# A nanobody against an ABC-type dipeptide transporter

The nanobody covered a surface of the ABC-type dipeptide transporter made of a short helix with its flanking loops and a neighbouring helical patch. Exposed methionine, proline and leucine lay on one side, with histidine, glycines and an arginine on the other.

Target: MALLTLQDLHVSFHSPDRGCVEAVRGVSLQAQPGETLAVVGESGAGKSQLLHAVMGLLPRNARATGSVQFAGTQLLGQPAALLNRYRGSRIAMIFQDPMTSLNPLLTIGQQLTEVLTTHQHLKTPAARAKAIAMLEQVRINDASRRFDSYPHELSGGMRQRVMIAMALLCEPDLLIADEPTTALDVTVQSEIIALLQAIRRQREMAIVLITHDLPLAGGLCERIAVMQAGKVVEEGCVDTIFANPQHPYTQHLLSASRFAYACAPQQ

Starting nanobody: EVQLVESGGGLVQAGESLRLSCAASGSLSGVDYMGWYRQPPGKQREGVAAITHSGKLFYAESVKGRFAISKANAKNTVYLQMNSLRPEDTAVYYCKVLTYDHDYWGQGTQVTVSS

The predicted pose of the binder on its target:
């Protein structure tokens, strides 16, 4: 049984100077429980709008049609009250920039406990204990002290770990990661990827990764969907697609990457 | 090397307005947020307002509705419009820029609000 099912999803925007702009043009995708799926493509391919439609985060000038099902429940077009039963609990999202999720004026602890009191109705001592435990799980040294720290008192890598901790507090079934390592140096990127893999294996959590970084998709994900101009042009097992890409766009993306086996044609 | 230069502080009377500005000298990359902090006399430094890379705004409860933060795109400059000033707003105001790798602070500008 699929955990997430997109069927014929369309997303369009109304712009006064450009009219209707179609960002997602009939996308169908599935993710199984515990599965890792990469959605890849260049900037402007519709990747972020696809997942914003799943989370009910599209702006007012956007319209989405089709079907988005999570564990058999339709999410598309639902009121915020229904969506909030899933957002921040069963479905969590992490972003490229940790400060999309973190309030720079609050301590880490204040923000983490707010998630727990909002979604799990925990009292303050229990929320503090669970938040500190999660900081330890994402490998924050001296978690009790860091609980009282502000985001600016942490390194960039530590801020990313806190963002991940915040997303994981309610033990989601699905983590959507939107360009989570794009601005990172190679060492920090590797550490974050290893952390996500360890957490996924420990908890059987599915991950949908949005990225333009094909090596990252190959290292983290089991399946890949290649998006171009709002459409999925190729989908399959990562190893198969990387060894023998069929669509010209996929071949182009792989030839531009540093994978050693990319884009050798077969006759 | 990056330096932050604040301007716009001074002495005003309660109910008046001030506009602080902060410009970065040098090149910044990877800005996560820009903001303002203040240190009232005899008190610890506290956050006032912040604007993230994505444009999301944050305000301390004590200044909501009176202060407005904004930034000038492409210049790495952040502004704080302070309206309806009160004696309690008296403080040294510090500009702050956070990048992935670095935490930059300005030297501070004094704001004094007399009753």
């Amino acid at each position: 049984m699929a955990l997430l099912t997109l069927q014929d999803l369309h997303v369009s925007f109304h712009s006064p100077d450009r009219g209707c702009v179609e960002a997602v043009r009939g996308v169908s995708l599935q993710a199984q429980p515990g599965e890792t799926l990469a959605v890849v493509g260049e900037s402007g391919a519709g990747k972020s709008q696809l997942l914003h439609a799943v989370m009910g985060l599209l702006p007012r000038n956007a319209r989405a049609t089709g079907s988005v099902q999570f564990a058999g429940t339709q999410l598309l077009g639902q009121p915020a009250a229904l969506l909030n039963r899933y957002r921040g609990s069963r479905i969590a999202m992490i972003f490229q920039d940790p400060m999309t999720s973190l309030n720079p004026l609050l301590t880490i602890g204040q923000q983490l406990t707010e998630v727990l009191t909002t979604h799990q109705h925990l009292k303050t001592p229990a929320a503090r204990a669970k938040a500190i435990a999660m900081l330890e799980q994402v490998r924050i040294n001296d978690a009790s002290r860091r609980f009282d720290s502000y985001p600016h008192e942490l390194s960039g890598g530590m801020r990313q770990r806190v963002m991940i901790a915040m997303a994981l507090l309610c033990e989601p079934d699905l983590l959507i990661a939107d360009e989570p390592t794009t601005a990172l140096d190679v060492t920090v990127q590797s550490e974050i990827i290893a952390l996500l893999q360890a957490i996924r294996r420990q908890r059987e959590m599915a991950i949908v990764l949005i990225t333009h970084d094909l090596p990252l998709a190959g290292g983290l994900c089991e399946r890949i969907a290649v998006m171009q101009a709002g459409k999925v042009v190729e989908e399959g097992c990562v190893d198969t697609i990387f060894a023998n890409p069929q669509h010209p766009y996929t071949q182009h993306l792989l030839s531009a990457s540093r994978f050693a086996y990319a884009c050798a044609p077969q006759q | 090397e990056v330096q932050l230069v604040e301007s716009g502080g001074g002495l005003v009377q309660a109910g008046e307005s001030l506009r602080l500005s902060c410009a970065a000298s040098g090149s910044l990359s990877g800005v996560d947020y820009m903001g303002w902090y203040r240190q009232p006399p005899g008190k610890q430094r506290e956050g006032v307002a912040a604007i993230t890379h994505s444009g999301k705004l944050f305000y301390a409860e004590s200044v909501k509705g009176r202060f407005a933060i904004s930034k000038a795109n492409a210049k790495n400059t952040v502004y704080l419009q302070m309206n309806s000033l009160r004696p309690e707003d008296t403080a040294v105001y510090y500009c702050k820029v956070l990048t992935y790798d670095h935490d930059y602070w300005g030297q501070g500008t004094q704001v004094t609000v007399s009753s």

Numbering runs sequentially along each chain, without an antibody scheme. All structures and binding outcomes here came from prediction, and none was measured. Each step changed the reference, meaning the best nanobody so far, and was compared with it.

## 1. Y100T

Y100T, in CDR3, was predicted to weaken binding. The tyrosine had rested against target G156, L184 and V188 and hydrogen-bonded to the backbone of G157, while its own backbone bonded to G156 and R159. With threonine, the model could not place the nanobody reliably. A short, branched side chain probably could not span this patch, and the change was dropped.

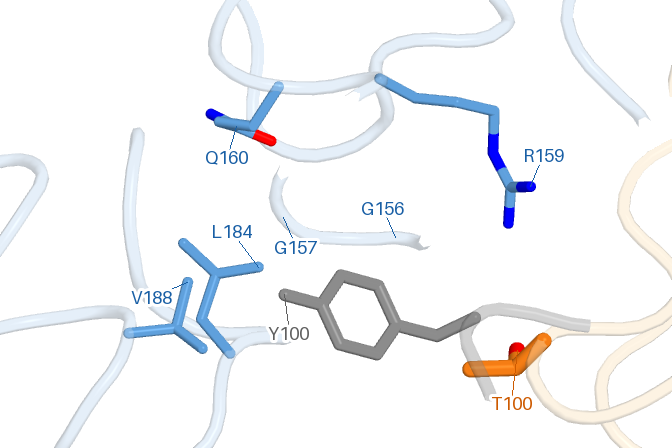
Y100T with target G156, G157, R159, Q160, L184 and V188, showing the old side chain in gray, the new in orange and the target's residues in blue. Throughout, dashed lines are the polar contacts of just the one model drawn; the description keeps to bonds found in a majority of the models.

## 2. K96Y+T99R

Predicted affinity was lower with K96Y+T99R, and neither change was kept. In CDR3, K96 had lain against target H152, and the backbone of T99 had hydrogen-bonded to target R159. The variant's position was uncertain. A ring may have crowded H152, or the new arginine may have repelled R159, but the effects could not be separated.

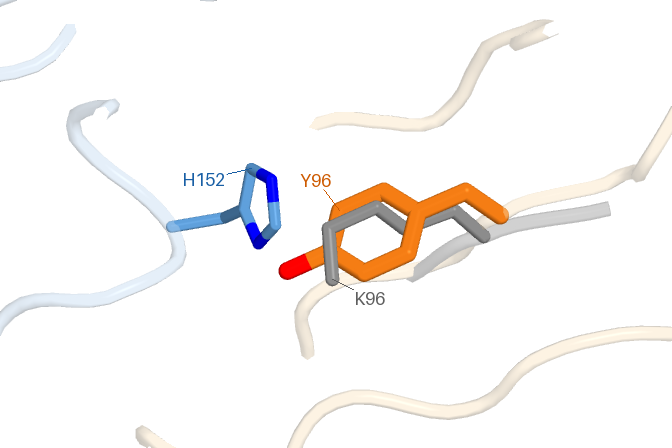
K96Y with target H152.

## 3. Y33N+D103Y

Y33N+D103Y was predicted to impair binding severely. Y33 in CDR1 had covered target M99 and P104, and D103 in CDR3 had touched target H152. No dependable complex emerged. Asparagine offers little to nonpolar methionine and proline, although the added bulk at binder position 103 could also have mattered. Both changes were discarded.

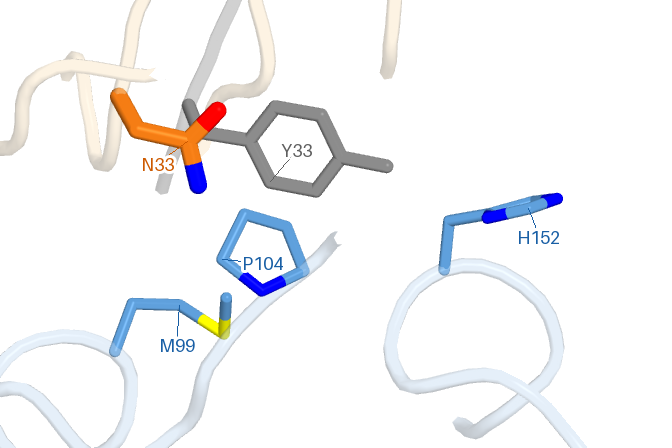
Y33N with target M99, P104 and H152.

## 4. Y33M

Y33M left predicted affinity about the same, so the reference stayed. Methionine kept the contact with target P104 but not with M99. The hydrogen bonds from binder Y37 to target P104 and from binder Y100 to target R159 also disappeared, as did the contact of binder D103 with target H152. A long, flexible, nonpolar chain apparently stood in for the ring, though the contacts did not explain why these losses cost so little.

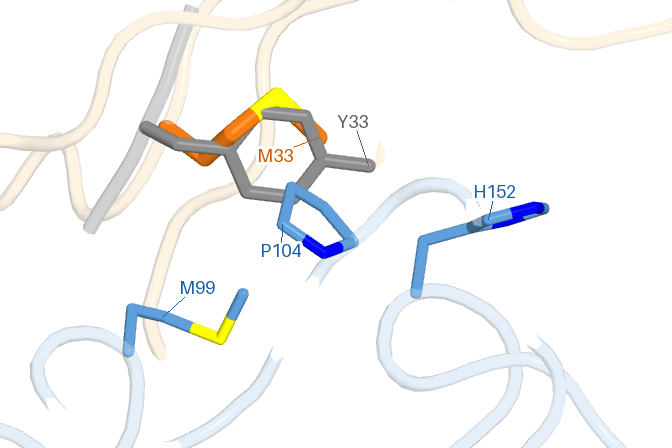
Y33M with target M99, P104 and H152.

## 5. F58A

With F58A the nanobody was far less likely to bind, by the model. This CDR2 phenylalanine had lain across target N103, P104 and L105, and the alanine variant had no well-defined placement. Made alone, the change suggested that covering this loop required a substantial side chain. Phenylalanine was retained.

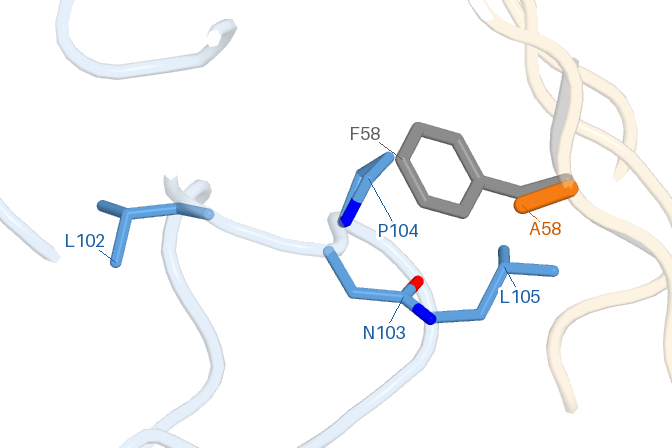
F58A, laid onto the reference's pose, with target L102, N103, P104 and L105.

## 6. F58K+L98V

F58K+L98V was predicted to weaken binding greatly and was set aside. It replaced both the ring on the target's N103–L105 loop and the CDR3 leucine lying against target H152 and R159. The complex could not be modelled with confidence. Lysine lacks a flat face and valine has less reach than leucine, so either could have been responsible.

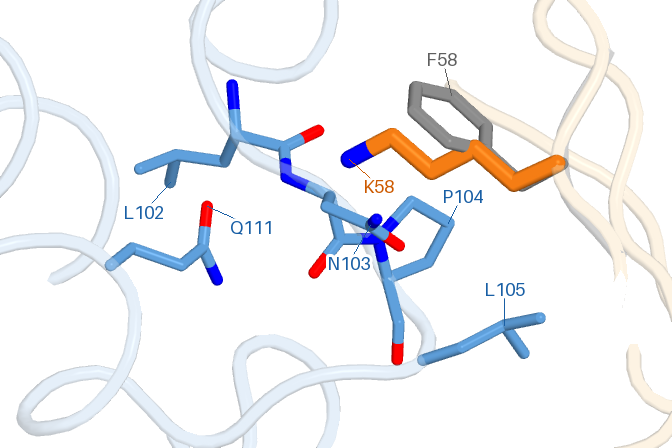
F58K, laid onto the reference's pose, with target L102, N103, P104, L105 and Q111.

## 7. Y33V

Predicted affinity was much lower with Y33V, which was not kept. Where tyrosine had reached target M99 and P104, valine gave no trustworthy arrangement. Since methionine had been tolerated, nonpolar character alone seemed insufficient. The position probably needed length as well, which asparagine also lacked.

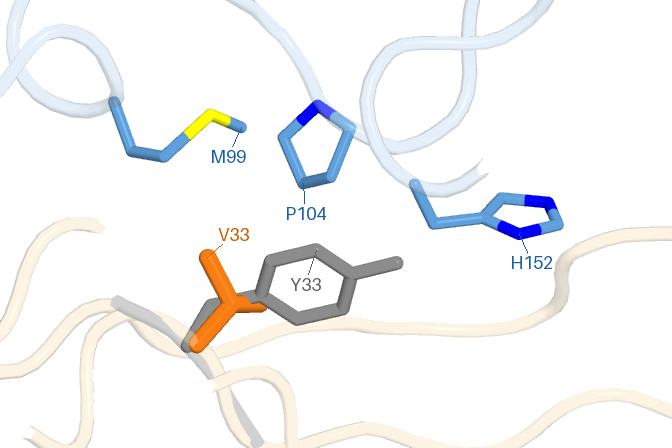
Y33V with target M99, P104 and H152.

## 8. A50L

A50L, in CDR2, was predicted to impair binding sharply. Alanine had sat against target P104 and L105, and with leucine the model found no convincing fit. Leucine suits such neighbours chemically, so the likely problem was lack of room. Alanine stayed.

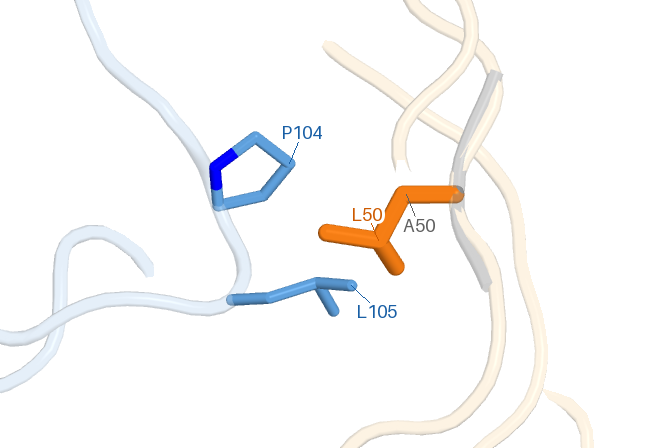
A50L, laid onto the reference's pose, with target P104 and L105.

## 9. D32W+F58V

The model made D32W+F58V much less likely to bind, and the pair was dropped. D32 in CDR1 had formed a salt bridge with target R159 and touched M99, close to the like charge of target D97. The variant, whose placement was unreliable, gave up that acid along with the ring over the target's N103–L105 loop. Either loss, or the bulk of tryptophan, could have accounted for the result.

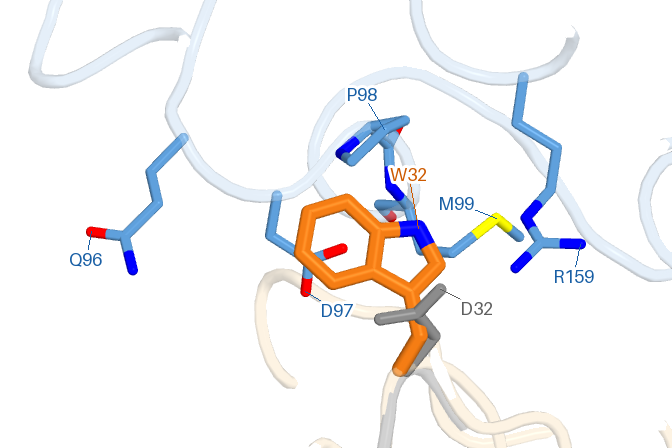
D32W, laid onto the reference's pose, with target Q96, D97, P98, M99 and R159.

## 10. Y100G

Y100G lowered predicted affinity and was not adopted. Glycine could in principle still make the backbone bonds to target G156 and R159, yet no clear binding position emerged. Together with the threonine result, this suggested that the tyrosine side chain helped hold CDR3 against the target.

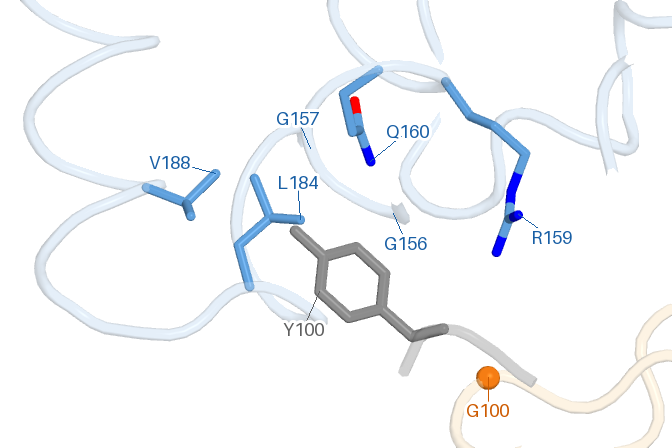
Y100G with target G156, G157, R159, Q160, L184 and V188.

## 11. F58Y+H102D

F58Y+H102D was predicted to strengthen binding and became the reference. Tyrosine covered target N103, P104 and L105 as phenylalanine had, keeping the ring and adding a hydroxyl. Binder position 102, in CDR3, made no lasting target contact before or after, and the neighbouring D103 lost its contact with target H152. The hydroxyl or the added negative charge may have helped, but neither was tested alone.

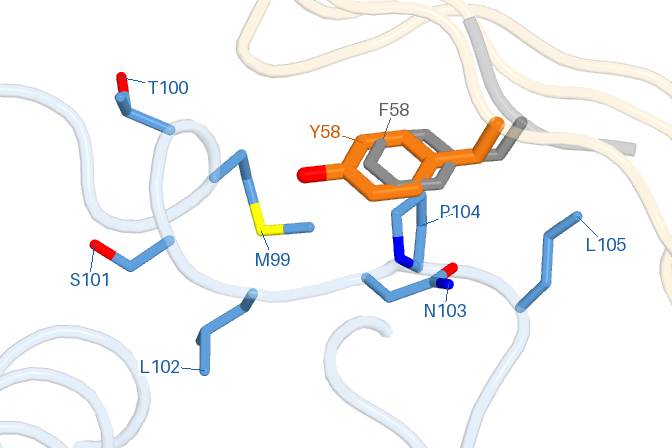
F58Y with target M99, T100, S101, L102, N103, P104 and L105.

## 12. Y59D

Y59D made no appreciable difference to predicted binding and was not carried forward. Both tyrosine and aspartate at this CDR2 position only grazed target L105. Tolerance of such a different side chain suggested that it lay at the margin of the interface.

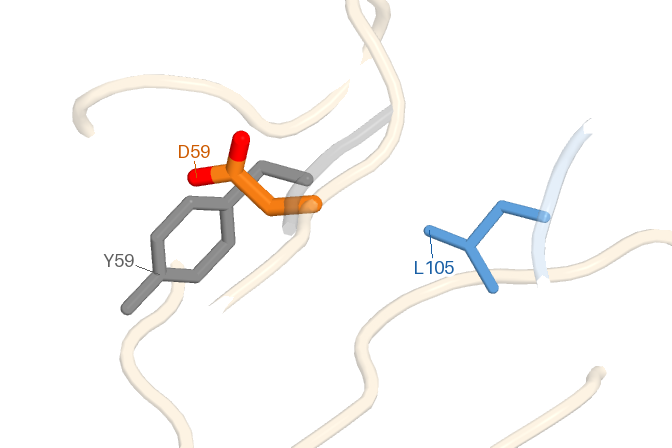
Y59D with target L105.

## 13. G30N

Predicted affinity was higher with G30N, which joined the reference. Neither residue at this CDR1 position touched the target consistently, so the contacts did not explain the gain. Replacing a flexible glycine may have influenced the shape of the loop.

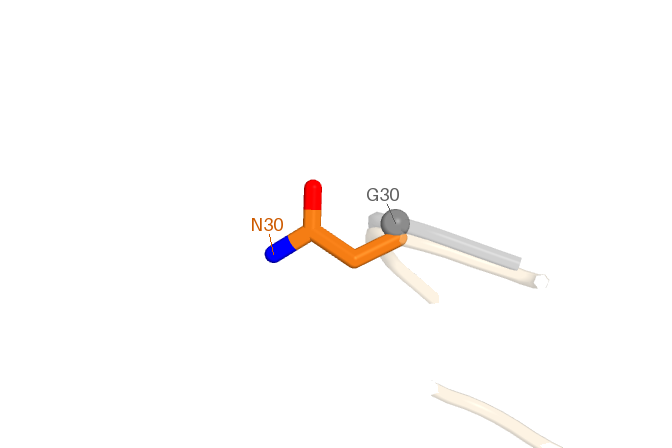
G30N, with no target residue close enough to be drawn.

## 14. D32E

D32E was predicted to improve binding substantially and was adopted. Like aspartate, glutamate formed a salt bridge with target R159, touched M99 and remained near the acidic D97. A hydrogen bond that binder Y58 made to the backbone of target M99 in the reference was lost. The contacts thus offered no direct explanation, though the extra methylene may have let the carboxylate meet R159 at a better distance or angle.

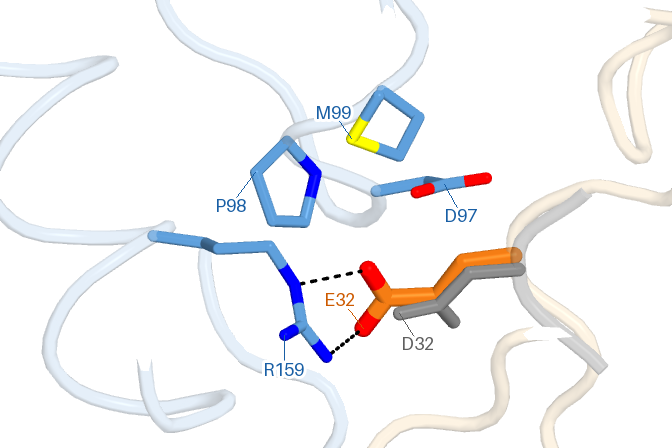
D32E with target D97, P98, M99 and R159.

## 15. N30K+L98Y

N30K+L98Y made the nanobody far less likely to bind, by the model, and the reference was unchanged. Binder N30 had no persistent target contact, whereas L98 had fitted against target H152 and R159. The variant could not be positioned with any certainty. Crowding by tyrosine was plausible, but position 30 had already mattered without touching the target, so lysine could not be excluded.

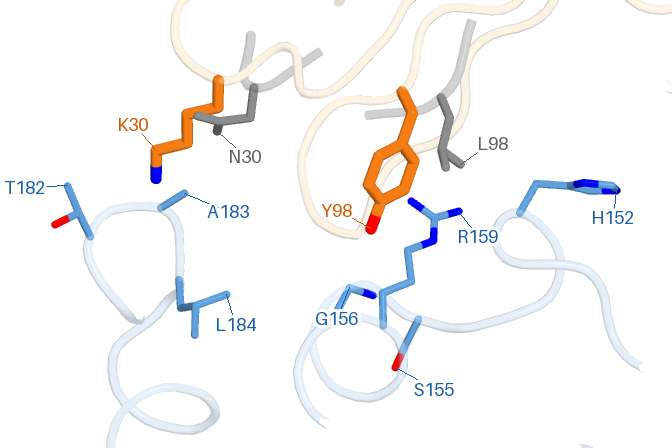
L98Y and N30K with target H152, S155, G156, R159, T182, A183 and L184.

## 16. S54D

With S54D, predicted affinity was essentially unchanged, and serine was retained. Either residue at this CDR2 position only brushed target T100. Elsewhere, binder Y100 gained a hydrogen bond and side-chain contact with target Q160, without an evident benefit.

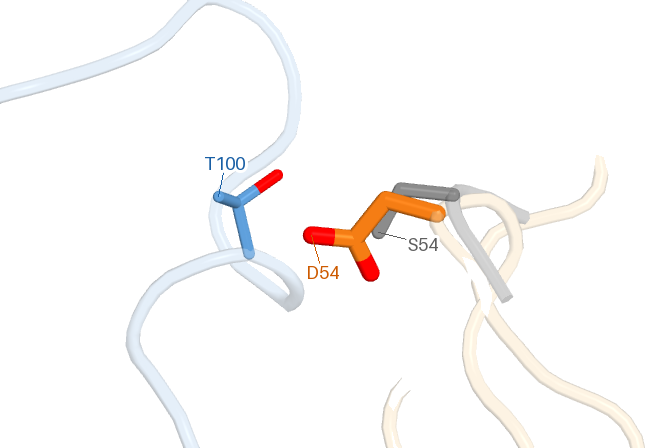
S54D with target T100.

## 17. H53Y+L98D

H53Y+L98D was predicted to weaken binding markedly, and neither change was kept. H53 in CDR2 had only skimmed target D97, while binder L98 had lain against target H152 and R159. The model gave no reliable complex. Aspartate might have paired with R159, but it removed nonpolar surface and brought a charge that is costly to bury. The larger ring at position 53 could also have contributed.

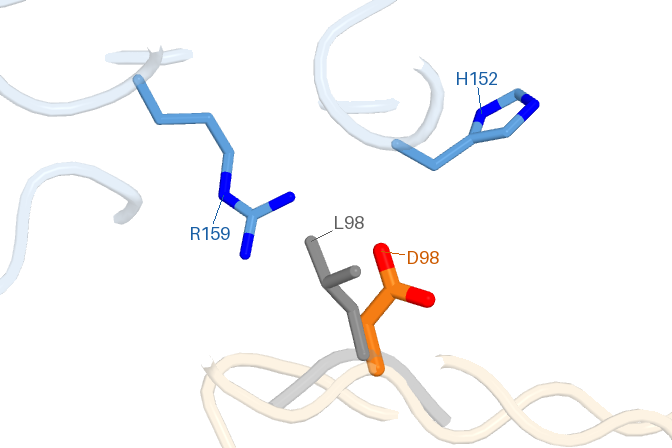
L98D with target H152 and R159.

## The final design

The best design was the reference from step 14, carrying G30N+D32E+F58Y+H102D. Its predicted affinity was much higher than that of the starting nanobody, and its interface was modelled with confidence.

Final nanobody: EVQLVESGGGLVQAGESLRLSCAASGSLSNVEYMGWYRQPPGKQREGVAAITHSGKLYYAESVKGRFAISKANAKNTVYLQMNSLRPEDTAVYYCKVLTYDDDYWGQGTQVTVSS

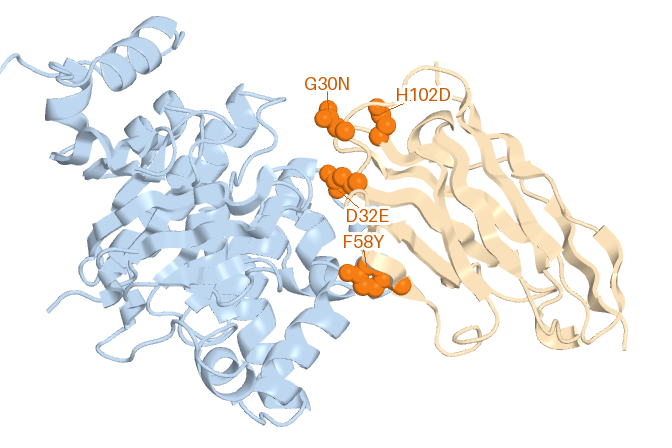
The whole final complex, with the target in pale blue, the nanobody in pale orange and the side chains that differ from the start as orange spheres.

## What this target wants

Over the target's M99 and N103–L105 loop, the predictions favored an aromatic ring at binder position 58, a small residue at 50, and tyrosine or a long nonpolar chain such as methionine at 33. They disfavored alanine at 58, leucine at 50 and valine at 33.

Beside target R159, they favored an acid at binder position 32, with glutamate well ahead of aspartate. In CDR3 they favored tyrosine over threonine or glycine at 100, against target G156 and G157, with the backbone of binder residues 99 and 100 bonded to R159. Binder K96 and L98 covered target H152 and appeared worth keeping, although their replacements fared poorly only in paired changes.

Away from the core, the predictions favored asparagine over glycine at binder position 30 and supported D102 only in combination with Y58. Positions 54 and 59 accepted aspartate with little predicted effect. Overall, the predictions favored preserving the size and character of the central side chains and refining their reach in small increments.